Mutating a nanobody against a Providencia DUF4180 protein

The surface this nanobody covers is a largely hydrophobic patch on a DUF4180 domain-containing protein from Providencia, made of several beta strands, their adjoining loops and the end of the chain. All structures and changes in binding described here come from computation, with nothing measured at the bench.

Target sequence: MNYQIVTINESPTLIFQNLPTQINDLLNLVMDASLTEGIKTIALPVDELAPAFFTLSSGYAGELLQKLTNYAIHTLIIGDIEHVKKQSKPFNDFVLEANKGHSINFINML

Starting nanobody: QVKLEESGGGLVQAGRSLRLSCAASEHFSNILSMGWFRQAPGKERESVAVIRGYADSTSYADSVKGRFTISRDNAKKTLYLQMNSLKPEDTAVYYCAAQSLSNINAESWGQGTQVTVSS

Modelled complex:
């Protein structure tokens, strides 16, 4: 079982778990679930994202999030966001910039 | 916005136990995460124990693992913290906090309850 449907901010949301590490596998998982359920809002637990996501120079985060946005998917990244922001200044800046928009939001979870 | 009210704090001797309660105004099915936090004088507030409802998972600060247990009663809308083998360094104001699925950008905090552990 890779996802549950939960209403967040009055919007049906696919909350994923047991995320695959390879970007194409993750994209396929998300897109298949979104199409099956007719839901365009997803949540990814920050502590399940591949280590490459947090190394911006790897290109992983950029590719993943751009493709999800191109498919009109609103992506929430939930978890201990304060911890991951401290890992690097570039990642902290990335989080702050993403949160100014409406396509990708990092949501600190208690 | 969920309302939270802590109770059960007090003065207790080291080695003894205390149970904190937090009454919530909303059913826990509408809660993304909730838990207990504490702040000792002159220190930053720290996480003690958290339940994350969507994964039915719990996490604990290293300093309390094996001694404290977080739990909840869904029918009573009440969160608990069982604190065993208390130590003077557990002395703090303990806060209940929650994050509602209806507004996940807003954290709700209780007023706090004092726990004082005497040696």
């Amino acid at each position: 079982m890779n996802y549950q449907i939960v209403t967040i901010n009055e919007s049906p949301t696919l909350i994923f778990q047991n995320l695959p590490t390879q970007i194409n596998d993750l994209l396929n998982l998300v897109m298949d679930a979104s199409l099956t359920e007719g839901i365009k809002t997803i949540a990814l637990p920050v502590d399940e994202l591949a280590p490459a996501f947090f190394t911006l120079s790897s290109g992983y985060a950029g590719e993943l999030l751009q493709k999800l946005t191109n498919y009109a998917i609103h992506t929430l990244i939930i978890g201990d966001i304060e911890h991951v922001k401290k890992q690097s200044k570039p990642f902290n800046d990335f989080v702050l910039e993403a949160n100014k928009g409406h396509s990708i939001n990092f949501i600190n979870m208690l | 916005q969920v309302k939270l009210e802590e109770s059960g704090g007090g003065l207790v001797q080291a080695g003894r136990s205390l149970r904190l309660s937090c009454a919530a105004s909303e059913h826990f099915s509408n809660i993304l995460s909730m838990g207990w936090f504490r702040q000792a004088p002159g220190k930053e507030r720290e996480s003690v124990a958290v339940i994350r409802g969507y994964a039915d998972s719990t996490s604990y600060a290293d300093s309390v693992k094996g001694r404290f247990t977080i739990s909840r009663d869904n029918a009573k809308k009440t969160l608990y913290l069982q604190m065993n083998s208390l130590k003077p360094e557990d002395t703090a104001v303990y806060y209940c906090a929650a994050q509602s699925l209806s507004n996940i950008n807003a954290e709700s905090w209780g007023q706090g309850t004092q726990v004082t552990v005497s040696s």

Numbering runs sequentially along each chain rather than by an antibody scheme. At the start, the nanobody's CDR3 lies against target V6, I8 and I107 and hydrogen bonds to target N9. CDR2 reaches target I15 and I78, while all three CDRs and a framework residue gather around the target's last two residues, M109 and L110. Every mutation is in the nanobody, and each mutant is compared with the parent sequence, meaning the best design so far.

1. R52H in CDR2 and Q99W in CDR3 together rank worse than the parent sequence. In the parent, R52 rests against target M109 and hydrogen bonds to the L110 backbone, while Q99 bonds to the backbones of target N108 and L110. The mutant cannot be placed reliably on the target. A shorter histidine and a bulky tryptophan could each disrupt these bonds, and their effects cannot be separated.

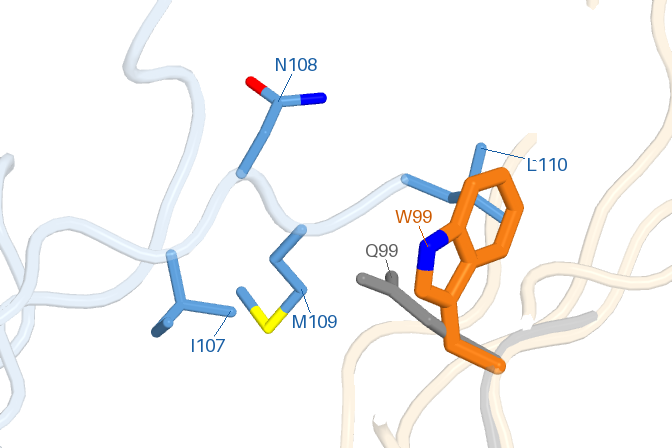
Q99W near target I107 to L110, with the mutant overlaid on the parent's pose, the old side chain in gray, the new one in orange and target residues in blue. Each close-up shows one of several predicted models, with close polar atoms joined by dashes; the text counts only contacts that most of the models share.

2. L101Y, in CDR3, makes predicted binding much stronger. Like leucine, the tyrosine lies against target V6 and I8 and keeps a backbone-to-backbone hydrogen bond with N9. Nanobody Y54 also picks up target P45. Since position 101 keeps the same partners, my inference is that the broad ring covers these hydrophobic strand residues more fully. This mutant becomes the parent sequence.

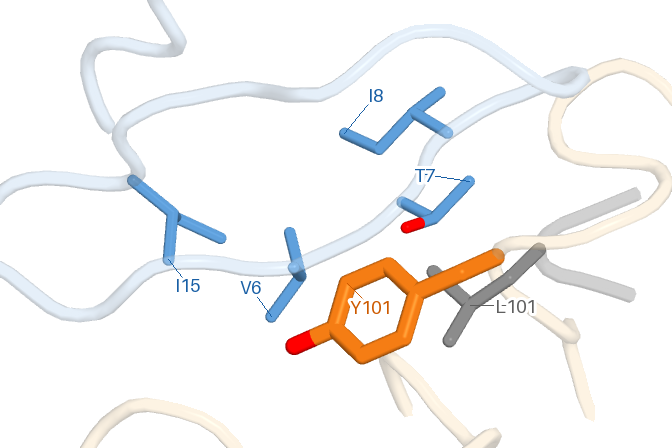
L101Y beside target V6, T7, I8 and I15.

3. With A97N, at the base of CDR3, the design ranks far worse. The alanine only grazes target L110, and the mutant has no trustworthy pose from which to read new contacts. A larger, polar side chain may be hard to accommodate so close to that leucine.

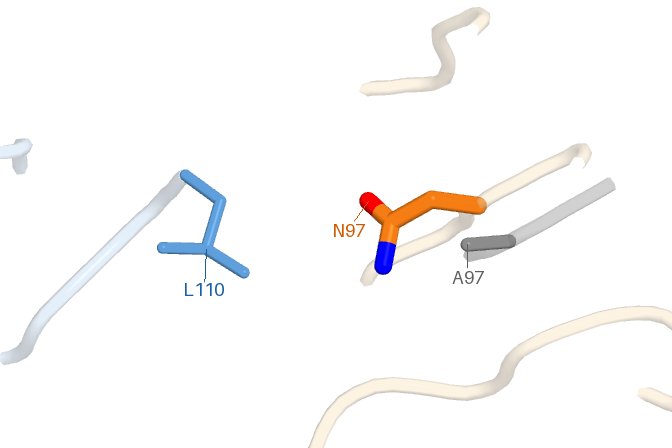
A97N and target L110.

4. I104F, further along CDR3, also ranks far worse. The isoleucine sits against target I8 and I107, with its backbone hydrogen bonded to N9. The mutant's placement is uncertain, so I can only suggest that a rigid ring fits this spot less well than a compact, branched side chain.

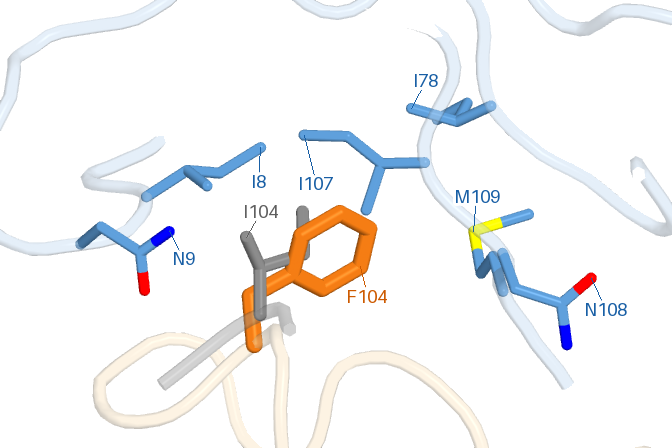
I104F among target I8, N9, I78 and I107.

5. Predicted binding is much weaker with Y101R. Arginine finds a hydrogen bond to target Q4 but gives up V6, I8 and the backbone bond to N9. Other contacts shuffle too, with nanobody S33 and Y54 losing their hydrogen bonds to target L110 and Q4, respectively. One new polar contact seems poor compensation for uncovering a hydrophobic patch.

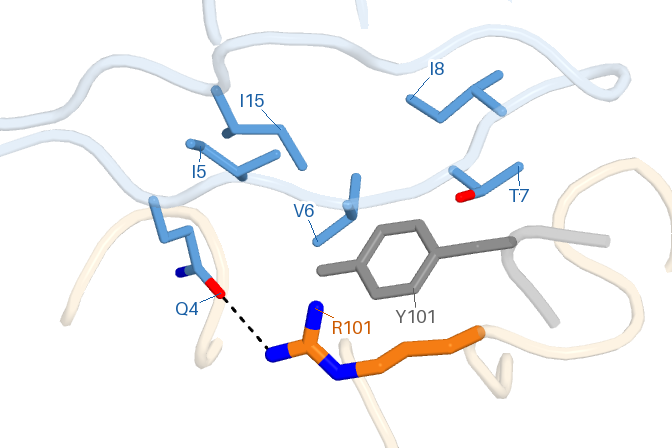
Y101R with target Q4, V6, I8 and I15.

6. E107Q, near the end of CDR3, ranks better. Both side chains lie against target L110, and nanobody A97 now makes proper contact with that leucine as well. Glutamine is nearly the same shape as glutamate, so a neutral group probably sits more comfortably than a charged one beside this hydrophobic residue. The parent sequence now carries L101Y and E107Q.

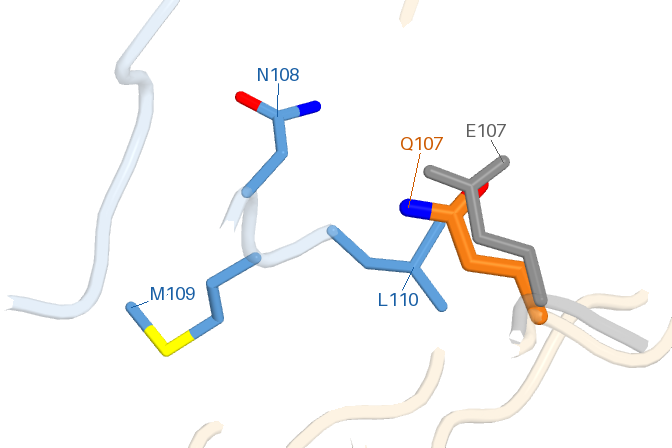
E107Q next to target N108, M109 and L110.

7. Combining Y54F in CDR2 with the reversion Y101L gives weaker predicted binding. Y54 contacts target I15 and P45 and makes a backbone hydrogen bond to Q4, whereas phenylalanine retains only I15. L101 still meets target V6, I8 and N9, but nanobody A97 slips off L110. Because the reversion undoes an earlier gain, the drop cannot be pinned on Y54F.

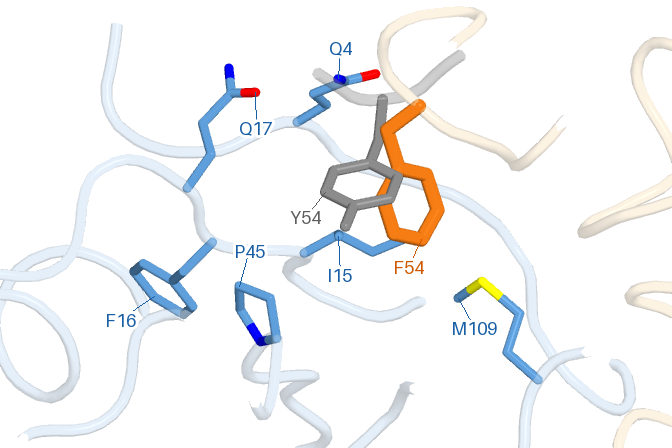
Y54F with target Q4, I15, Q17 and P45.

8. The pair S33A in CDR1 and T58P in CDR2 ranks better. Serine's hydrogen bond to the target L110 backbone is replaced by nonpolar contact between alanine and the same residue. Position 58 has no lasting contact with the target either way, though proline might stiffen the nanobody locally. Either mutation could be responsible, and both join the parent sequence.

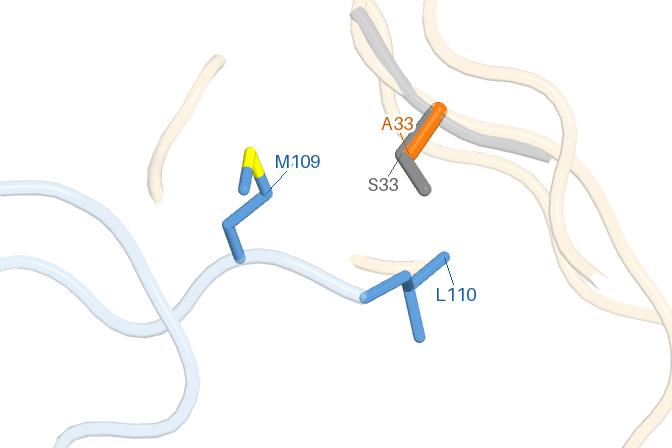
S33A beside target M109 and L110.

9. A98R, in CDR3, leaves predicted binding essentially unchanged. Alanine and arginine alike only brush target L110, which suggests that the long side chain is directed away from the interface. The parent sequence keeps its alanine.

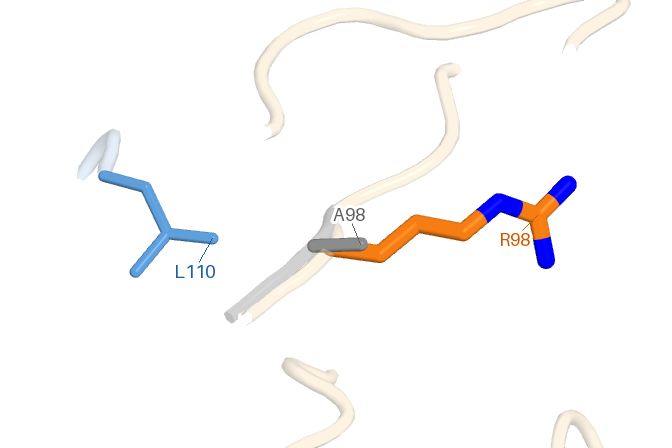
A98R and target L110.

10. A mutant carrying N30I in CDR1 and R52N in CDR2 ranks far worse. Position 30 loses only a faint contact with target T7. The shorter N52 hardly reaches target M109 and lacks arginine's bond to the L110 backbone, although nanobody Y54 gains target I78. The contacts make R52N the likelier cause, but it is never tested alone.

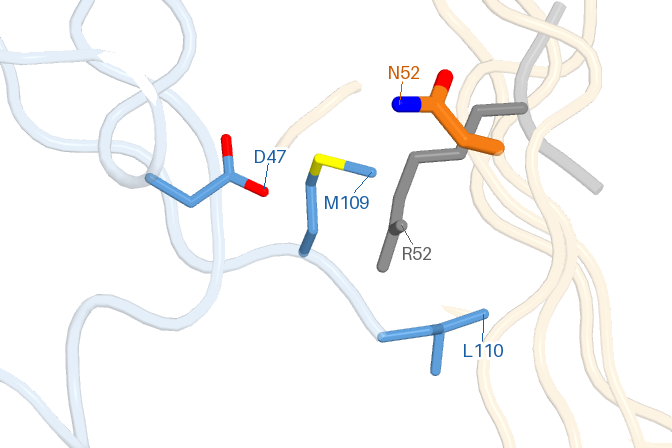
R52N with target D47, M109 and L110.

11. Q107R makes predicted binding much weaker. The arginine stays against target L110 and even adds a hydrogen bond to the N108 backbone, so the contacts do not explain the result. With glutamate also ranking below glutamine, this position may be unsuited to charge of either sign.

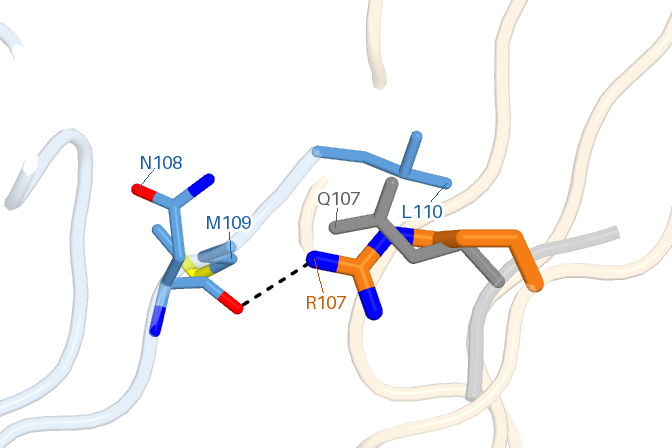
Q107R near target N108, M109 and L110.

12. I104F, tried again on the current parent sequence, once more ranks far worse. This time there is a pose to inspect. The ring keeps target I8 and I107 and adds I78, but nanobody positions 104 and 101 both lose their backbone hydrogen bonds to target N9. The extra bulk appears to nudge CDR3 out of position, costing more than the added hydrophobic contact returns.

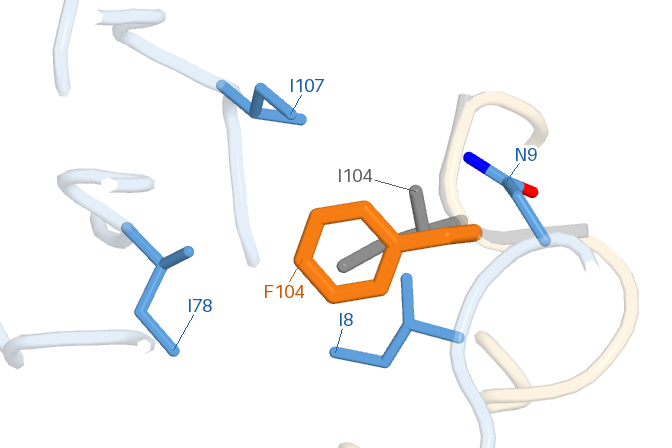
I104F against target I8, N9, I78 and I107.

13. A97L leads to much weaker predicted binding. Despite its size, leucine fails to keep alanine's contact with target L110. Nanobody A33 shifts from L110 to M109, and Q99 loses both its side-on contact and its hydrogen bond with L110. Since asparagine also fares badly, the problem looks more like space than polarity.

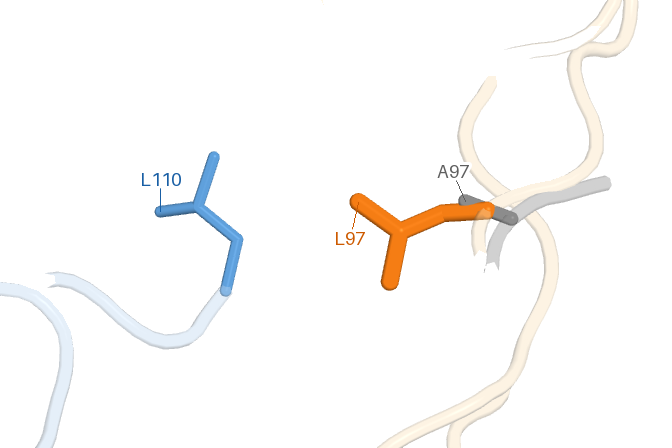
A97L and target L110.

14. With Q99E, the design ranks far worse. Glutamate touches target M109 and L110 and still bonds to the L110 backbone, but the bond to N108 disappears. Nanobody R52 and Y54 lose target M109, and Y54 also loses Q4. Glutamine's amide can both donate and accept hydrogen bonds, whereas a carboxylate only accepts, which plausibly matters along this stretch of backbone.

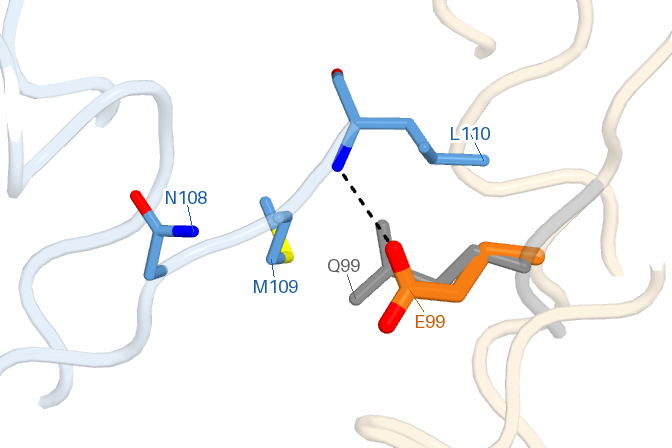
Q99E alongside target N108, M109 and L110.

15. Predicted binding is weaker with Y101M. In the current parent sequence, the tyrosine reaches target I15 as well as V6 and I8. Methionine keeps the latter two and the backbone bond to N9 but misses I15. A slim, flexible hydrophobic side chain seems to cover less of the patch.

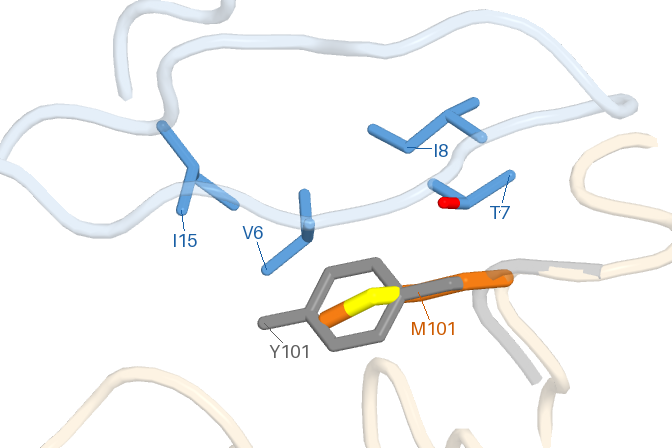
Y101M with target V6, T7, I8 and I15.

16. Y101F ranks worse too. Phenylalanine retains target V6, I8 and I15, yet the backbone bond to N9 is gone. A ring alone is therefore not enough to match tyrosine. The hydroxyl has no identified partner on the target, so any role it plays in positioning the loop is a guess.

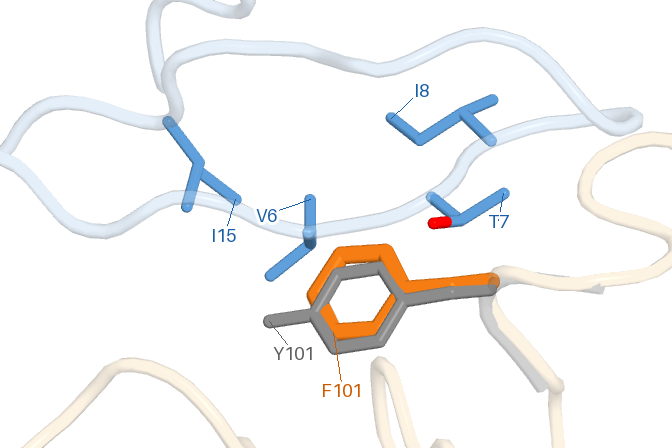
Y101F beside target V6, T7, I8 and I15.

17. A55D, in CDR2, gives weaker predicted binding. Either side chain only skims target Q17, and the differences appear elsewhere. Nanobody R52 forms a salt bridge with target D47 but loses its bond to the L110 backbone. Nanobody Y54 loses target M109, which A33 gains, and framework W109 loses target L110. The new charge may rearrange CDR2 at the expense of its hold on the target's tail.

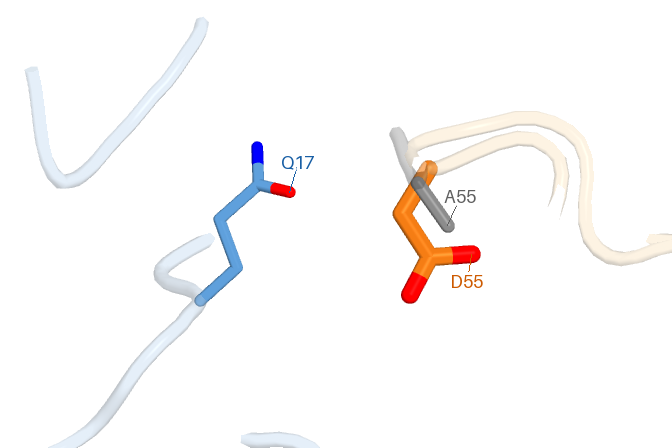
A55D and target Q17.

18. The Y54L mutant ranks worse. Leucine keeps target I15 but not P45 or M109, and the backbone hydrogen bond moves from target Q4 to Q17. Nanobody A33 and W109 also come away from L110. Tyrosine seems to bridge the strands and the tail in a way that leucine cannot.

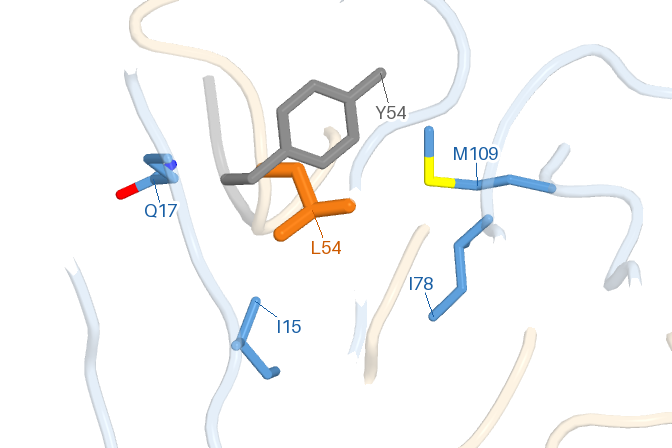
Y54L among target I15, Q17, I78 and M109, with the parent overlaid on the mutant's pose.

19. For A97F, predicted binding is much weaker. The ring does touch target L110, but nanobody A33 and Q99 lose that residue, including Q99's hydrogen bond to it. This echoes A97L and supports the idea that a larger side chain here crowds the target's terminal leucine away from its other partners.

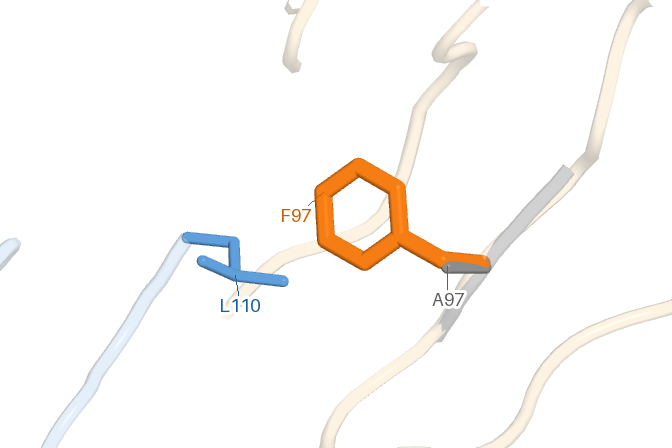
A97F and target L110.

The best design overall is mutant 8, which carries S33A, T58P, L101Y and E107Q. It ranks far better than the starting nanobody, and its interface is predicted with confidence.

Final nanobody: QVKLEESGGGLVQAGRSLRLSCAASEHFSNILAMGWFRQAPGKERESVAVIRGYADSPSYADSVKGRFTISRDNAKKTLYLQMNSLKPEDTAVYYCAAQSYSNINAQSWGQGTQVTVSS

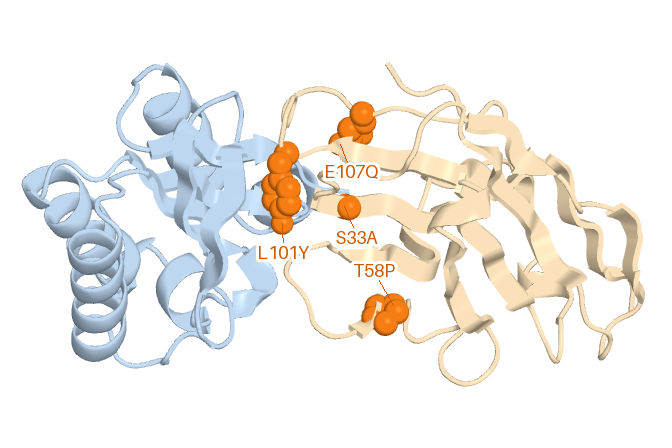
The final complex, with the target in pale blue, the nanobody in pale orange and the side chains that differ from the start as orange spheres.

So what does this target want? On the strands, the predictions favor hydrophobic coverage that preserves the backbone hydrogen bonds to target N9. Tyrosine at nanobody position 101, over target V6, I8 and I15, outranks leucine, methionine, phenylalanine and arginine. Position 104 does better with isoleucine than with an aromatic ring against target I8 and I107. Tyrosine at 54 is favored over leucine and spans target I15, P45 and M109.

At the target's tail, the predictions favor a snug pocket for L110, lined by nanobody A33, F37, A97, Q99, Q107 and W109, with L32 and R52 against target M109. Keep alanine at 97 and neutral glutamines at 99 and 107. R52 is worth keeping for its bond to the L110 backbone, although it is only ever changed alongside another mutation, as are A33 and P58.

Avoid extra bulk at 97 and 104, charge at 107, arginine at 101 and acidic side chains at 55 and 99. Here, a new hydrogen bond or salt bridge does not by itself mean stronger predicted binding, especially when it displaces contacts with target N9 or L110.